# Nanobody substitutions against a RelE family toxin

The target was a type II toxin-antitoxin system RelE family toxin from *Rothia nasimurium*.

Target sequence: MAYKVTLSRQAEKFLDRLLVGDRNSALDIHRALKELAENPRPIGSQKLEGSKNSYRIKVKVYRVLYRIDGDRIVVEVFKIGHRREVYRGL

Starting nanobody (numbered sequentially along the chain): QVQLVESGGGLVQAGGSLRLSCAASGLTYRPNLMGWFRQAPGKEREFVAAINTGGETDYADSVKGRFTISRDNSKNTQYLQMNSLKPEDTAVYYCAALTYSSSDVAGLYVYWGQGTQVTVSS

Here is the predicted structure of the unmutated complex.
């Protein structure tokens, strides 16, 4: 059963800006999000240190931070950003 | 269903101007990205310009400073103002739209128009 993949407002805004600033990477991120719908813990996914249910995947220099809600069959992408910036405020 | 319809193409002399329009119908969401590509005979389709929902833009180096993309989100319509046209701008121009839902991003779609001919004579 495929998971529904949702974006926070921050993640949506980042991705929308990336579509004009680094379009190929934005499309790569979309492909990775589509794969999360089929497998929310793909190879290379890593649980975030100190978290119960938060994970990250890498797409080039970008990171996608997400939570898995198995009961609702939802992947919630709560942040997308550059590797140097994305972990701030966690 | 979803249709993108280009208009405004035609024949123009070098140094002239044209304004292309692209109207999208059948979309339930505002496109996240709208843009233009072009293809000259015997060449690959190449990127021209794009604009996101926030009005941020990107241009190919070959058209920067001469072409301006804009969009009217209330009509799901985008425009390409082409100034200082050159014979090398001769091509079929295609509008494109990319859309997804933030409540389920697995449904990403790209739509293309049929194309409109732009011919710049010397």
């Amino acid at each position: 059963m495929a998971y529904k993949v949702t974006l926070s407002r921050q993640a949506e805004k980042f991705l929308d800006r990336l579509l004009v600033g680094d379009r190929n990477s934005a499309l790569d991120i979309h492909r990775a999000l589509k794969e999360l719908a089929e497998n929310p813990r793909p190879i290379g996914s890593q649980k975030l240190e100190g978290s119960k249910n938060s994970y990250r995947i890498k797409v080039k220099v970008y990171r996608v931070l997400y939570r898995i809600d198995g009961d609702r069959i939802v992947v919630e992408v709560f942040k997308i950003g550059h590797r140097r910036e994305v972990y701030r405020g966690l | 269903q979803v249709q993108l319809v280009e208009s405004g193409g035609g024949l123009v002399q070098a140094g002239g101007s044209l304004r292309l329009s692209c109207a999208a119908s059948g979309l339930t969401y505002r496109p996240n990205l709208m843009g233009w590509f072009r293809q000259a005979p015997g060449k690959e389709r190449e990127f021209v310009a794009a604009i996101n929902t926030g009005g941020e833009t990107d241009y190919a180096d070959s058209v920067k400073g001469r072409f301006t993309i804009s969009r009217d989100n209330s009509k799901n319509t985008q425009y390409l103002q082409m100034n200082s046209l050159k014979p090398e701008d001769t091509a079929v121009y295609y509008c494109a739209a990319l859309t997804y839902s933030s409540s389920d991003v697995a449904g990403l779609y790209v739509y293309w128009g049929q194309g409109t001919q732009v011919t710049v004579s010397s």

All structures and effects on binding come from computational prediction, and none was measured.

## Trial 1: D104N

D104N, in the binder's CDR3, was computed to be favorable relative to the starting design. The aspartate had rested against target K4. Asparagine kept that contact and added a hydrogen bond to the backbone of target V5, in the same strand. Its amide can donate a hydrogen bond where a carboxylate cannot, which may explain the gain. This variant became the running best.

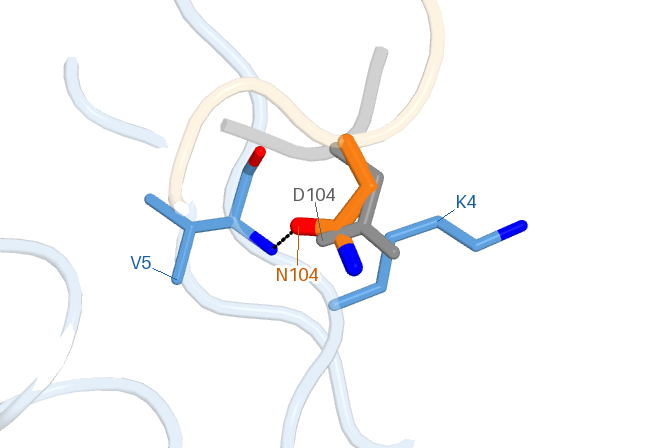
D104N beside target K4 and V5, with the old side chain in gray, the new one in orange and target residues in blue. Here and below, any dashes link polar atoms that lie close in one sampled model; the description keeps to bonds found in a majority of the models.

## Trial 2: N104D+V110L

The CDR3 pair N104D+V110L was computed to be unfavorable and was dropped. Restoring aspartate removed the hydrogen bond to the target V5 backbone, while binder Y100 gained contact with target H30. Neither valine nor leucine at 110 engaged the target consistently. The lost bond fitted trial 1, although a cost from V110L could not be excluded.

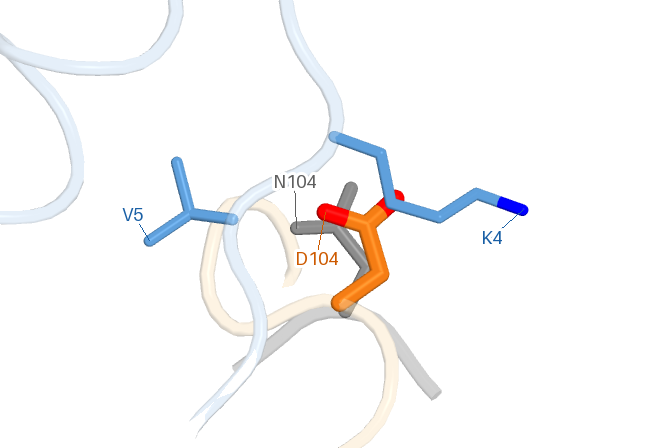
N104D with target K4 and V5.

## Trial 3: L108G

L108G in CDR3 was computed to be favorable and joined the running best. Leucine had lain against target H30 and hydrogen-bonded to it through its backbone, whereas the glycine backbone bonded to target K34. Binder Y100 gained contact with H30, and the binder's N52 gained a hydrogen bond to target D16. Removing the side chain may have let the loop settle differently against the helix.

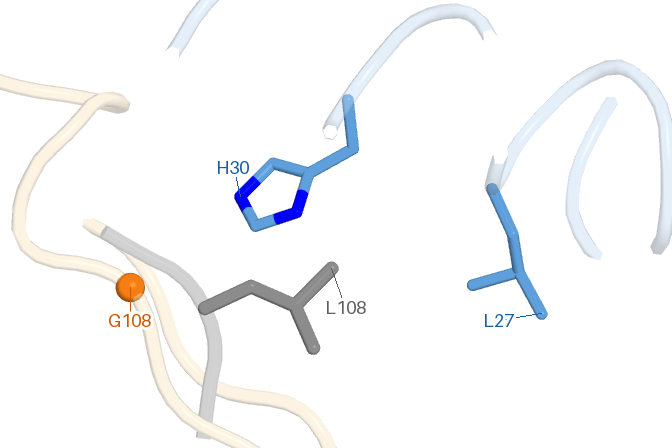
L108G near target L27 and H30.

## Trial 4: N52I+A106R

N52I+A106R was computed to be strongly unfavorable, and the running best stood. The variant could not be placed reliably on the target. In CDR2, N52 had hydrogen-bonded to the side chain and backbone of target D16 and touched V20. In CDR3, A106 had sat against target V5. Either the loss of the amide or crowding by arginine could have been responsible.

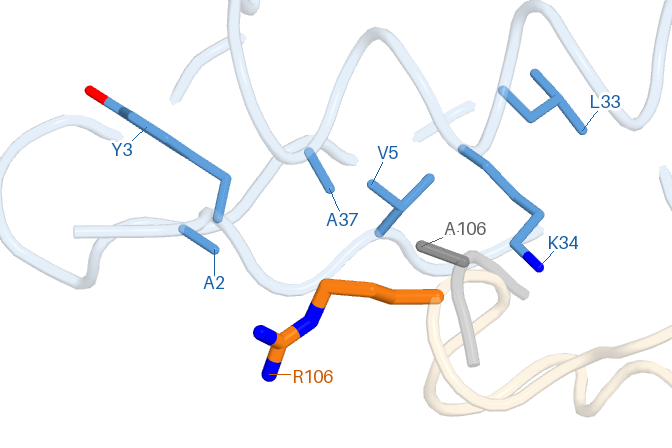
A106R among target A2, Y3, V5, L33, K34 and A37.

## Trial 5: T53S+D58E+S102K

Together, T53S+D58E+S102K were computed to be favorable, and all were carried forward. In CDR2, S53 kept threonine's side-chain hydrogen bond to target D16 but not its backbone one. E58 stayed against target V20 and formed a salt bridge with R23, which the shorter aspartate lacked in the running best. In CDR3, K102 preserved serine's backbone pairing with target L7 and its contact with E12, placing a positive charge by that acid. Better charge matching was plausible, but no substitution could be credited alone.

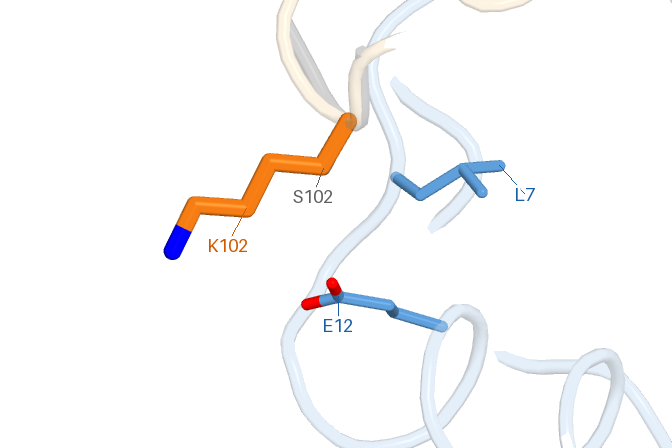
S102K alongside target L7 and E12.

## Trial 6: V110D

On its own, V110D in CDR3 was computed to be strongly unfavorable and was not kept. Neither residue held a lasting contact with the target, so local contacts did not explain the result. Elsewhere, hydrogen bonds from binder N52 to target D16 and from the binder A106 backbone to target K34 disappeared, suggesting an indirect effect on the loops.

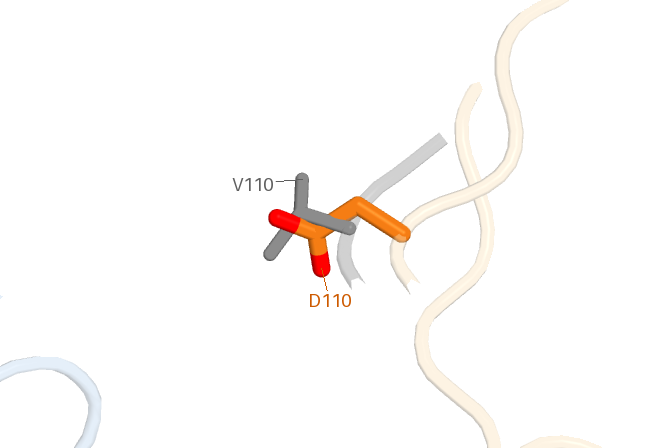
V110D, with no target residue near enough to be drawn.

## Trial 7: G107D

G107D was computed to be roughly neutral, leaving the running best unchanged. This CDR3 position made no persistent target contact as glycine or aspartate, and it apparently had room for a charged side chain.

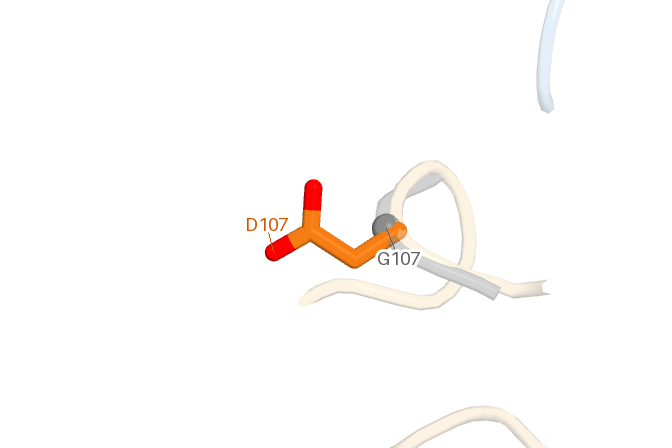
G107D, with no target residue within drawing range.

## Trial 8: N32Y

The CDR1 substitution N32Y was computed to be unfavorable and was discarded. Asparagine had only grazed target D16 and L19. Tyrosine lay against target E12 and D16 and hydrogen-bonded to E12. However, binder N52 lost a hydrogen bond to D16, and binder Y100 lost contact with target L15. The ring may have made its new contacts by displacing its neighbors.

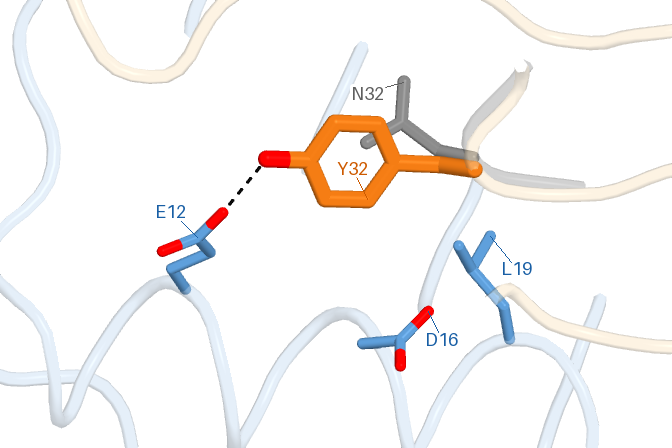
N32Y facing target E12, D16 and L19.

## Trial 9: N52L

N52L in CDR2 was computed to be highly unfavorable and was not adopted. No dependable binding arrangement emerged. Leucine is close to asparagine in size but cannot reproduce its hydrogen bonds to the side chain and backbone of target D16. The position therefore appeared to need a polar group, despite also touching the hydrophobic target V20.

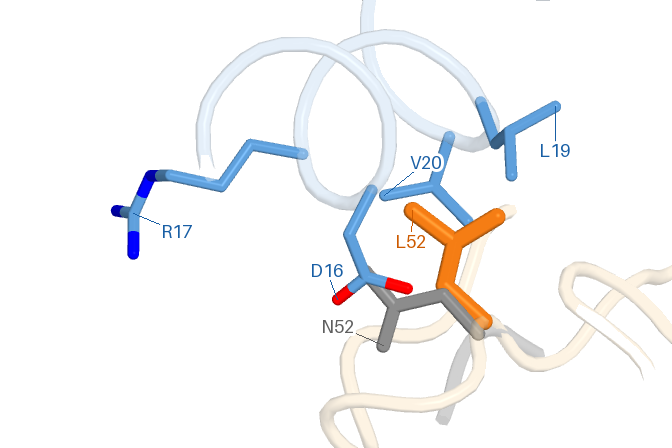
N52L laid onto the earlier design's pose, with target D16, R17, L19 and V20.

## Trial 10: E58F

E58F, also in CDR2, was computed to be strongly unfavorable, so glutamate stayed. The variant's position on the target was uncertain. Glutamate had combined contact with target V20 and a salt bridge to R23. Phenylalanine might suit the valine, but it removed the arginine's charge partner and added a rigid ring that may not have fitted.

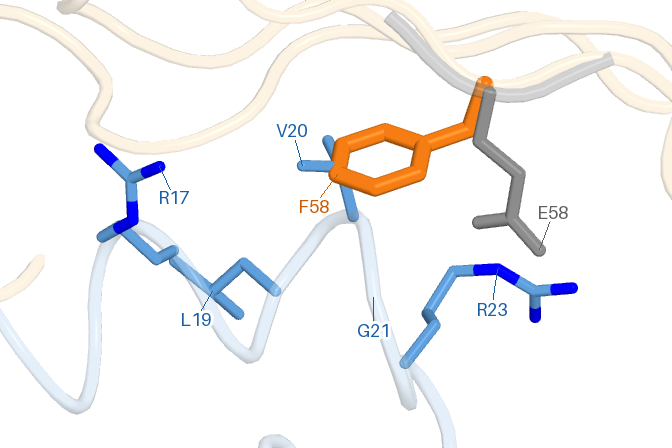
E58F laid onto the earlier design's pose, with target R17, L19, V20, G21 and R23.

## Trial 11: L33I+V105F

L33I+V105F was computed to be unfavorable by a wide margin and was set aside, with no reliable complex predicted. In CDR1, the binder's L33 had rested on target L19 and R23. In CDR3, V105 had paired its backbone with target V5, hydrogen-bonded to H30 and nestled among target V5, L7 and L33. Phenylalanine may have overfilled that hydrophobic site, though the altered branching at binder position 33 could also have mattered.

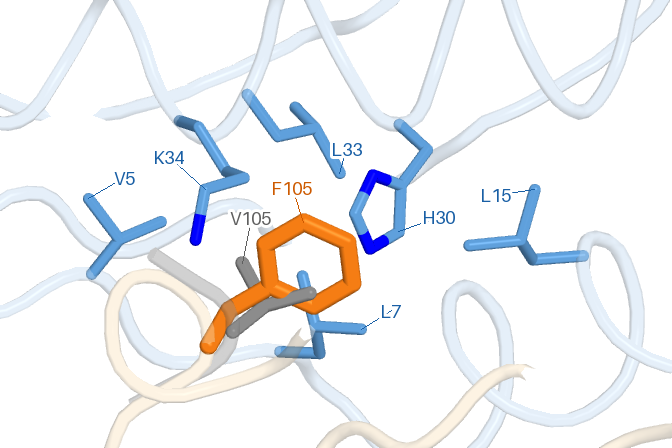
V105F among target V5, L7, L15, H30, L33 and K34.

## Trial 12: E58N+K102R

The combination E58N+K102R was computed to be unfavorable and was not retained. In CDR2, N58 exchanged the salt bridge with target R23 for a hydrogen bond to the V20 backbone. In CDR3, R102 kept the pairing with target L7 and gained a salt bridge to E12, but it also approached the positively charged target R9. Binder Y100 lost contact with target H30 and hydrogen-bonded to D16. Repulsion from R9, the missing R23 bridge or both may have outweighed the additions.

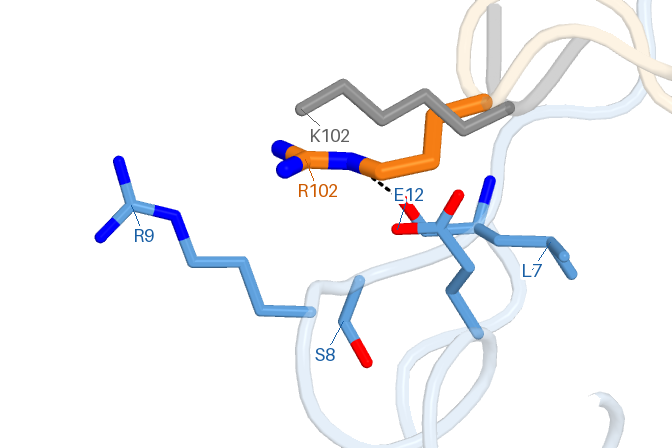
K102R next to target L7, S8, R9 and E12.

## Trial 13: L33I+S53I+L98V

L33I+S53I+L98V was computed to be strongly unfavorable, and none was kept. The predicted placement was too uncertain to assign new contacts. The binder's L33 (CDR1) and L98 (CDR3) had both touched target L19, reaching R23 and H30 respectively, while S53 (CDR2) had hydrogen-bonded to target D16. Beta-branched replacements may have fitted poorly around L19, and I53 offered D16 no polar partner, but these effects could not be separated.

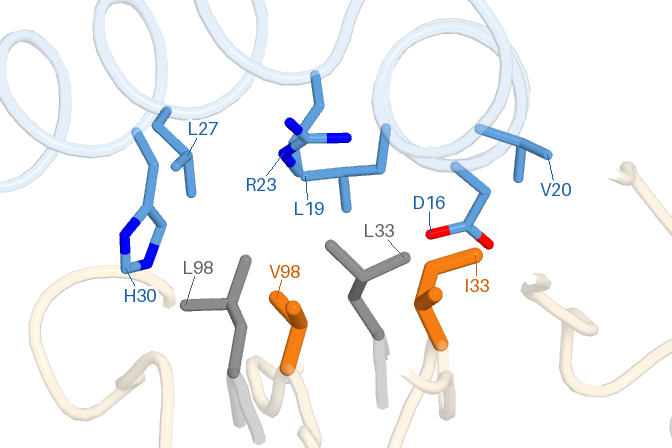
L33I and L98V with target D16, L19, V20, R23, L27 and H30.

## Trial 14: E56D+E58D+G108E

A large unfavorable change was computed for E56D+E58D+G108E, so the running best remained. In CDR2, D56 kept the salt bridge to target R17 but no longer lay against it, and D58 touched target V20 without bridging to R23. In CDR3, E108 contacted and hydrogen-bonded to target H30, while the backbone bonds from binder positions 106 and 108 to target K34 vanished. The pattern agreed with trials 3 and 5, which had introduced G108 and E58, without identifying the costliest substitution.

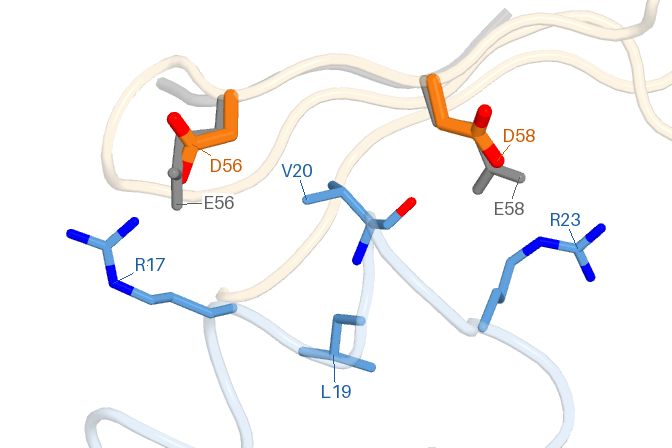
E58D and E56D with target R17, L19, V20 and R23.

## Trial 15: A50V+Y100T

A50V+Y100T was computed to be highly unfavorable and was dropped, having yielded no credible binding geometry. In CDR2, A50 had only brushed target V20, whereas Y100 in CDR3 had lain against target L15 and H30. Threonine may have been too small and polar for that site, or valine too bulky at 50.

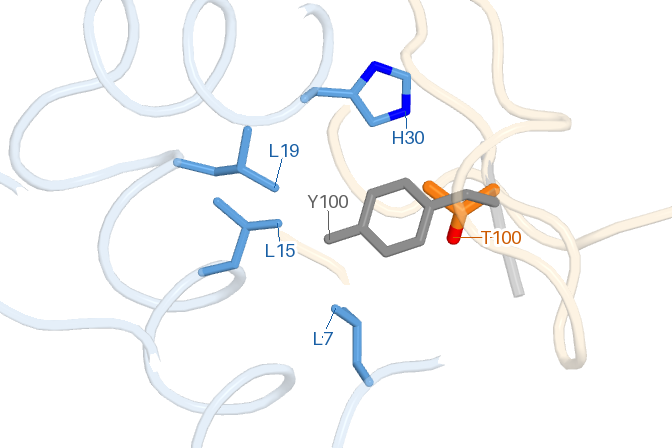
Y100T facing target L7, L15, L19 and H30.

## Trial 16: Y100I+G107D

The CDR3 pair Y100I+G107D was computed to be favorable and entered the running best. Isoleucine kept tyrosine's contacts with target L15 and H30, and D107 again had no lasting partner. Binder V105 gained contact with target K34 but lost its hydrogen bond to H30, while binder A106 let go of target V5 and K34. Because G107D alone had been about neutral, Y100I was the likelier cause, perhaps because a compact nonpolar side chain fitted better beside L15.

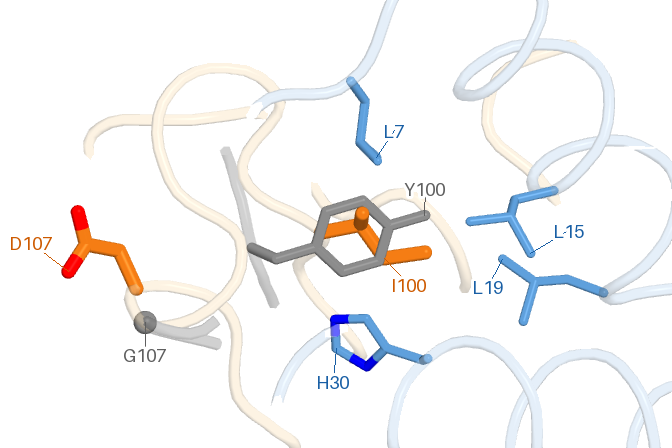
Y100I and G107D, with target L7, L15, L19 and H30.

## Trial 17: S53R+V110D

S53R+V110D was computed to be favorable, and both substitutions were carried forward. In CDR2, arginine replaced serine's hydrogen bond to target D16 with salt bridges to E12 and D16, acids one helical turn apart. Binder N32 also gained a hydrogen bond to D16. In CDR3, D110 made no consistent target contact. Since V110D alone had been strongly unfavorable in an earlier background, the gain probably came from R53, although the effect of D110 may have changed with its surroundings.

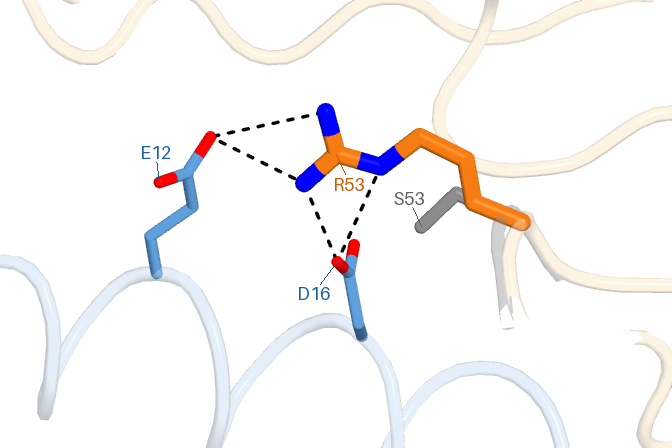
S53R beside target E12 and D16.

## Trial 18: N52I

Tested alone, N52I in CDR2 was computed to be strongly unfavorable, and asparagine was retained. Isoleucine still touched target V20 but lost the hydrogen bond to the D16 backbone. A new contact between binder L98 and target L27 did not compensate. As in trial 9, a hydrophobic side chain seemed unable to replace the amide.

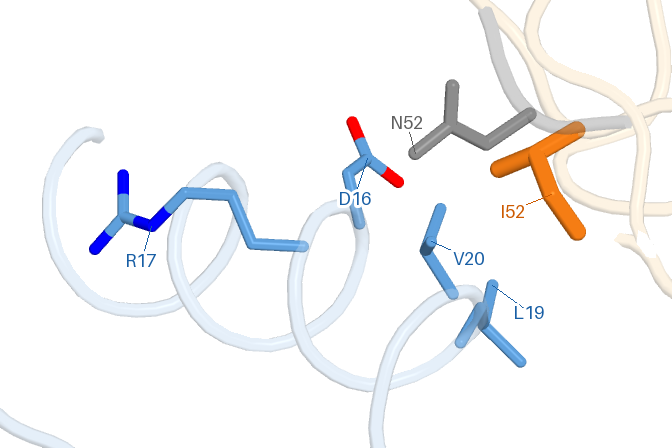
N52I with target D16, R17, L19 and V20.

## Trial 19: I100L

I100L in CDR3 was computed to be strongly unfavorable and was not kept. Leucine touched target L15 and H30 just as isoleucine had, so the contacts did not account for the difference. The isomers branch at different carbons, which may have altered the fit or the loop's conformation.

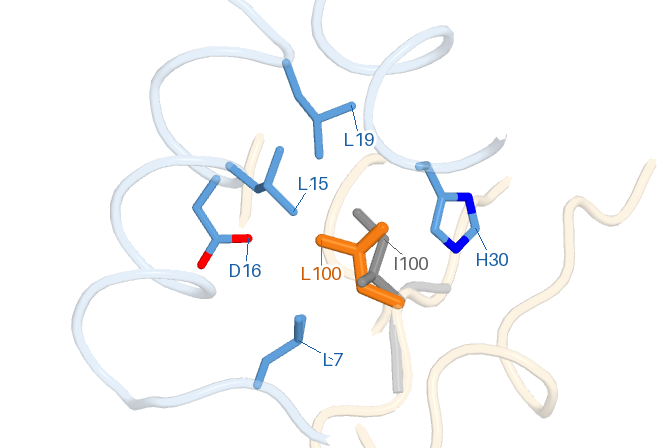
I100L among target L7, L15, D16, L19 and H30.

## Final design

The design from trial 17 was the overall best. It was computed to be far more favorable than the start, with a confidently predicted interface, and carried T53R+D58E+Y100I+S102K+D104N+G107D+L108G+V110D.

Final sequence: QVQLVESGGGLVQAGGSLRLSCAASGLTYRPNLMGWFRQAPGKEREFVAAINRGGETEYADSVKGRFTISRDNSKNTQYLQMNSLKPEDTAVYYCAALTISKSNVADGYDYWGQGTQVTVSS

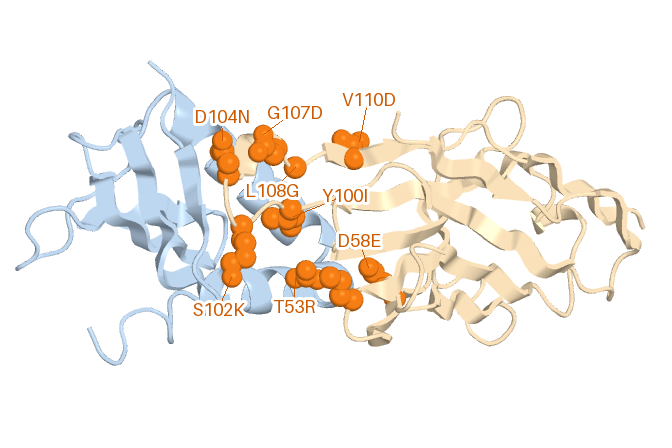
The whole final complex, with the target in pale blue, the binder in pale orange and side chains that differ from the start as orange spheres.

## What the predictions favored

Along the target strand, the predictions favored CDR3 backbone pairing, from binder K102 to target L7 and from binder V105 to target V5, reinforced by an amide at 104. Compact hydrophobic residues covered the adjoining surface: binder V105 against target V5, L7 and L33, binder I100 against target L15 and H30, and the binder's L33 and L98 against target L19. Glycine was preferred to leucine at 108, where its backbone bonded to target K34.

Along the helix running from target R9 to R23, the predictions favored complementary polar groups. Binder N52 bonded to the target D16 backbone, and binder R53 bridged target E12 and D16, supported by the binder's N32 and K102. Binder E58 reached target R23, with the framework residue F47 alongside.

The clearest substitutions to avoid were leucine or isoleucine at 52, phenylalanine at 58, tyrosine at 32 and leucine at 100. Phenylalanine at 105, arginine at 102 or 106 and reshaping the leucines at 33 and 98 were suspect, but were tested only in combinations. Aspartate at 110 was strongly disfavored on its own, so its presence in the final design was no evidence of benefit.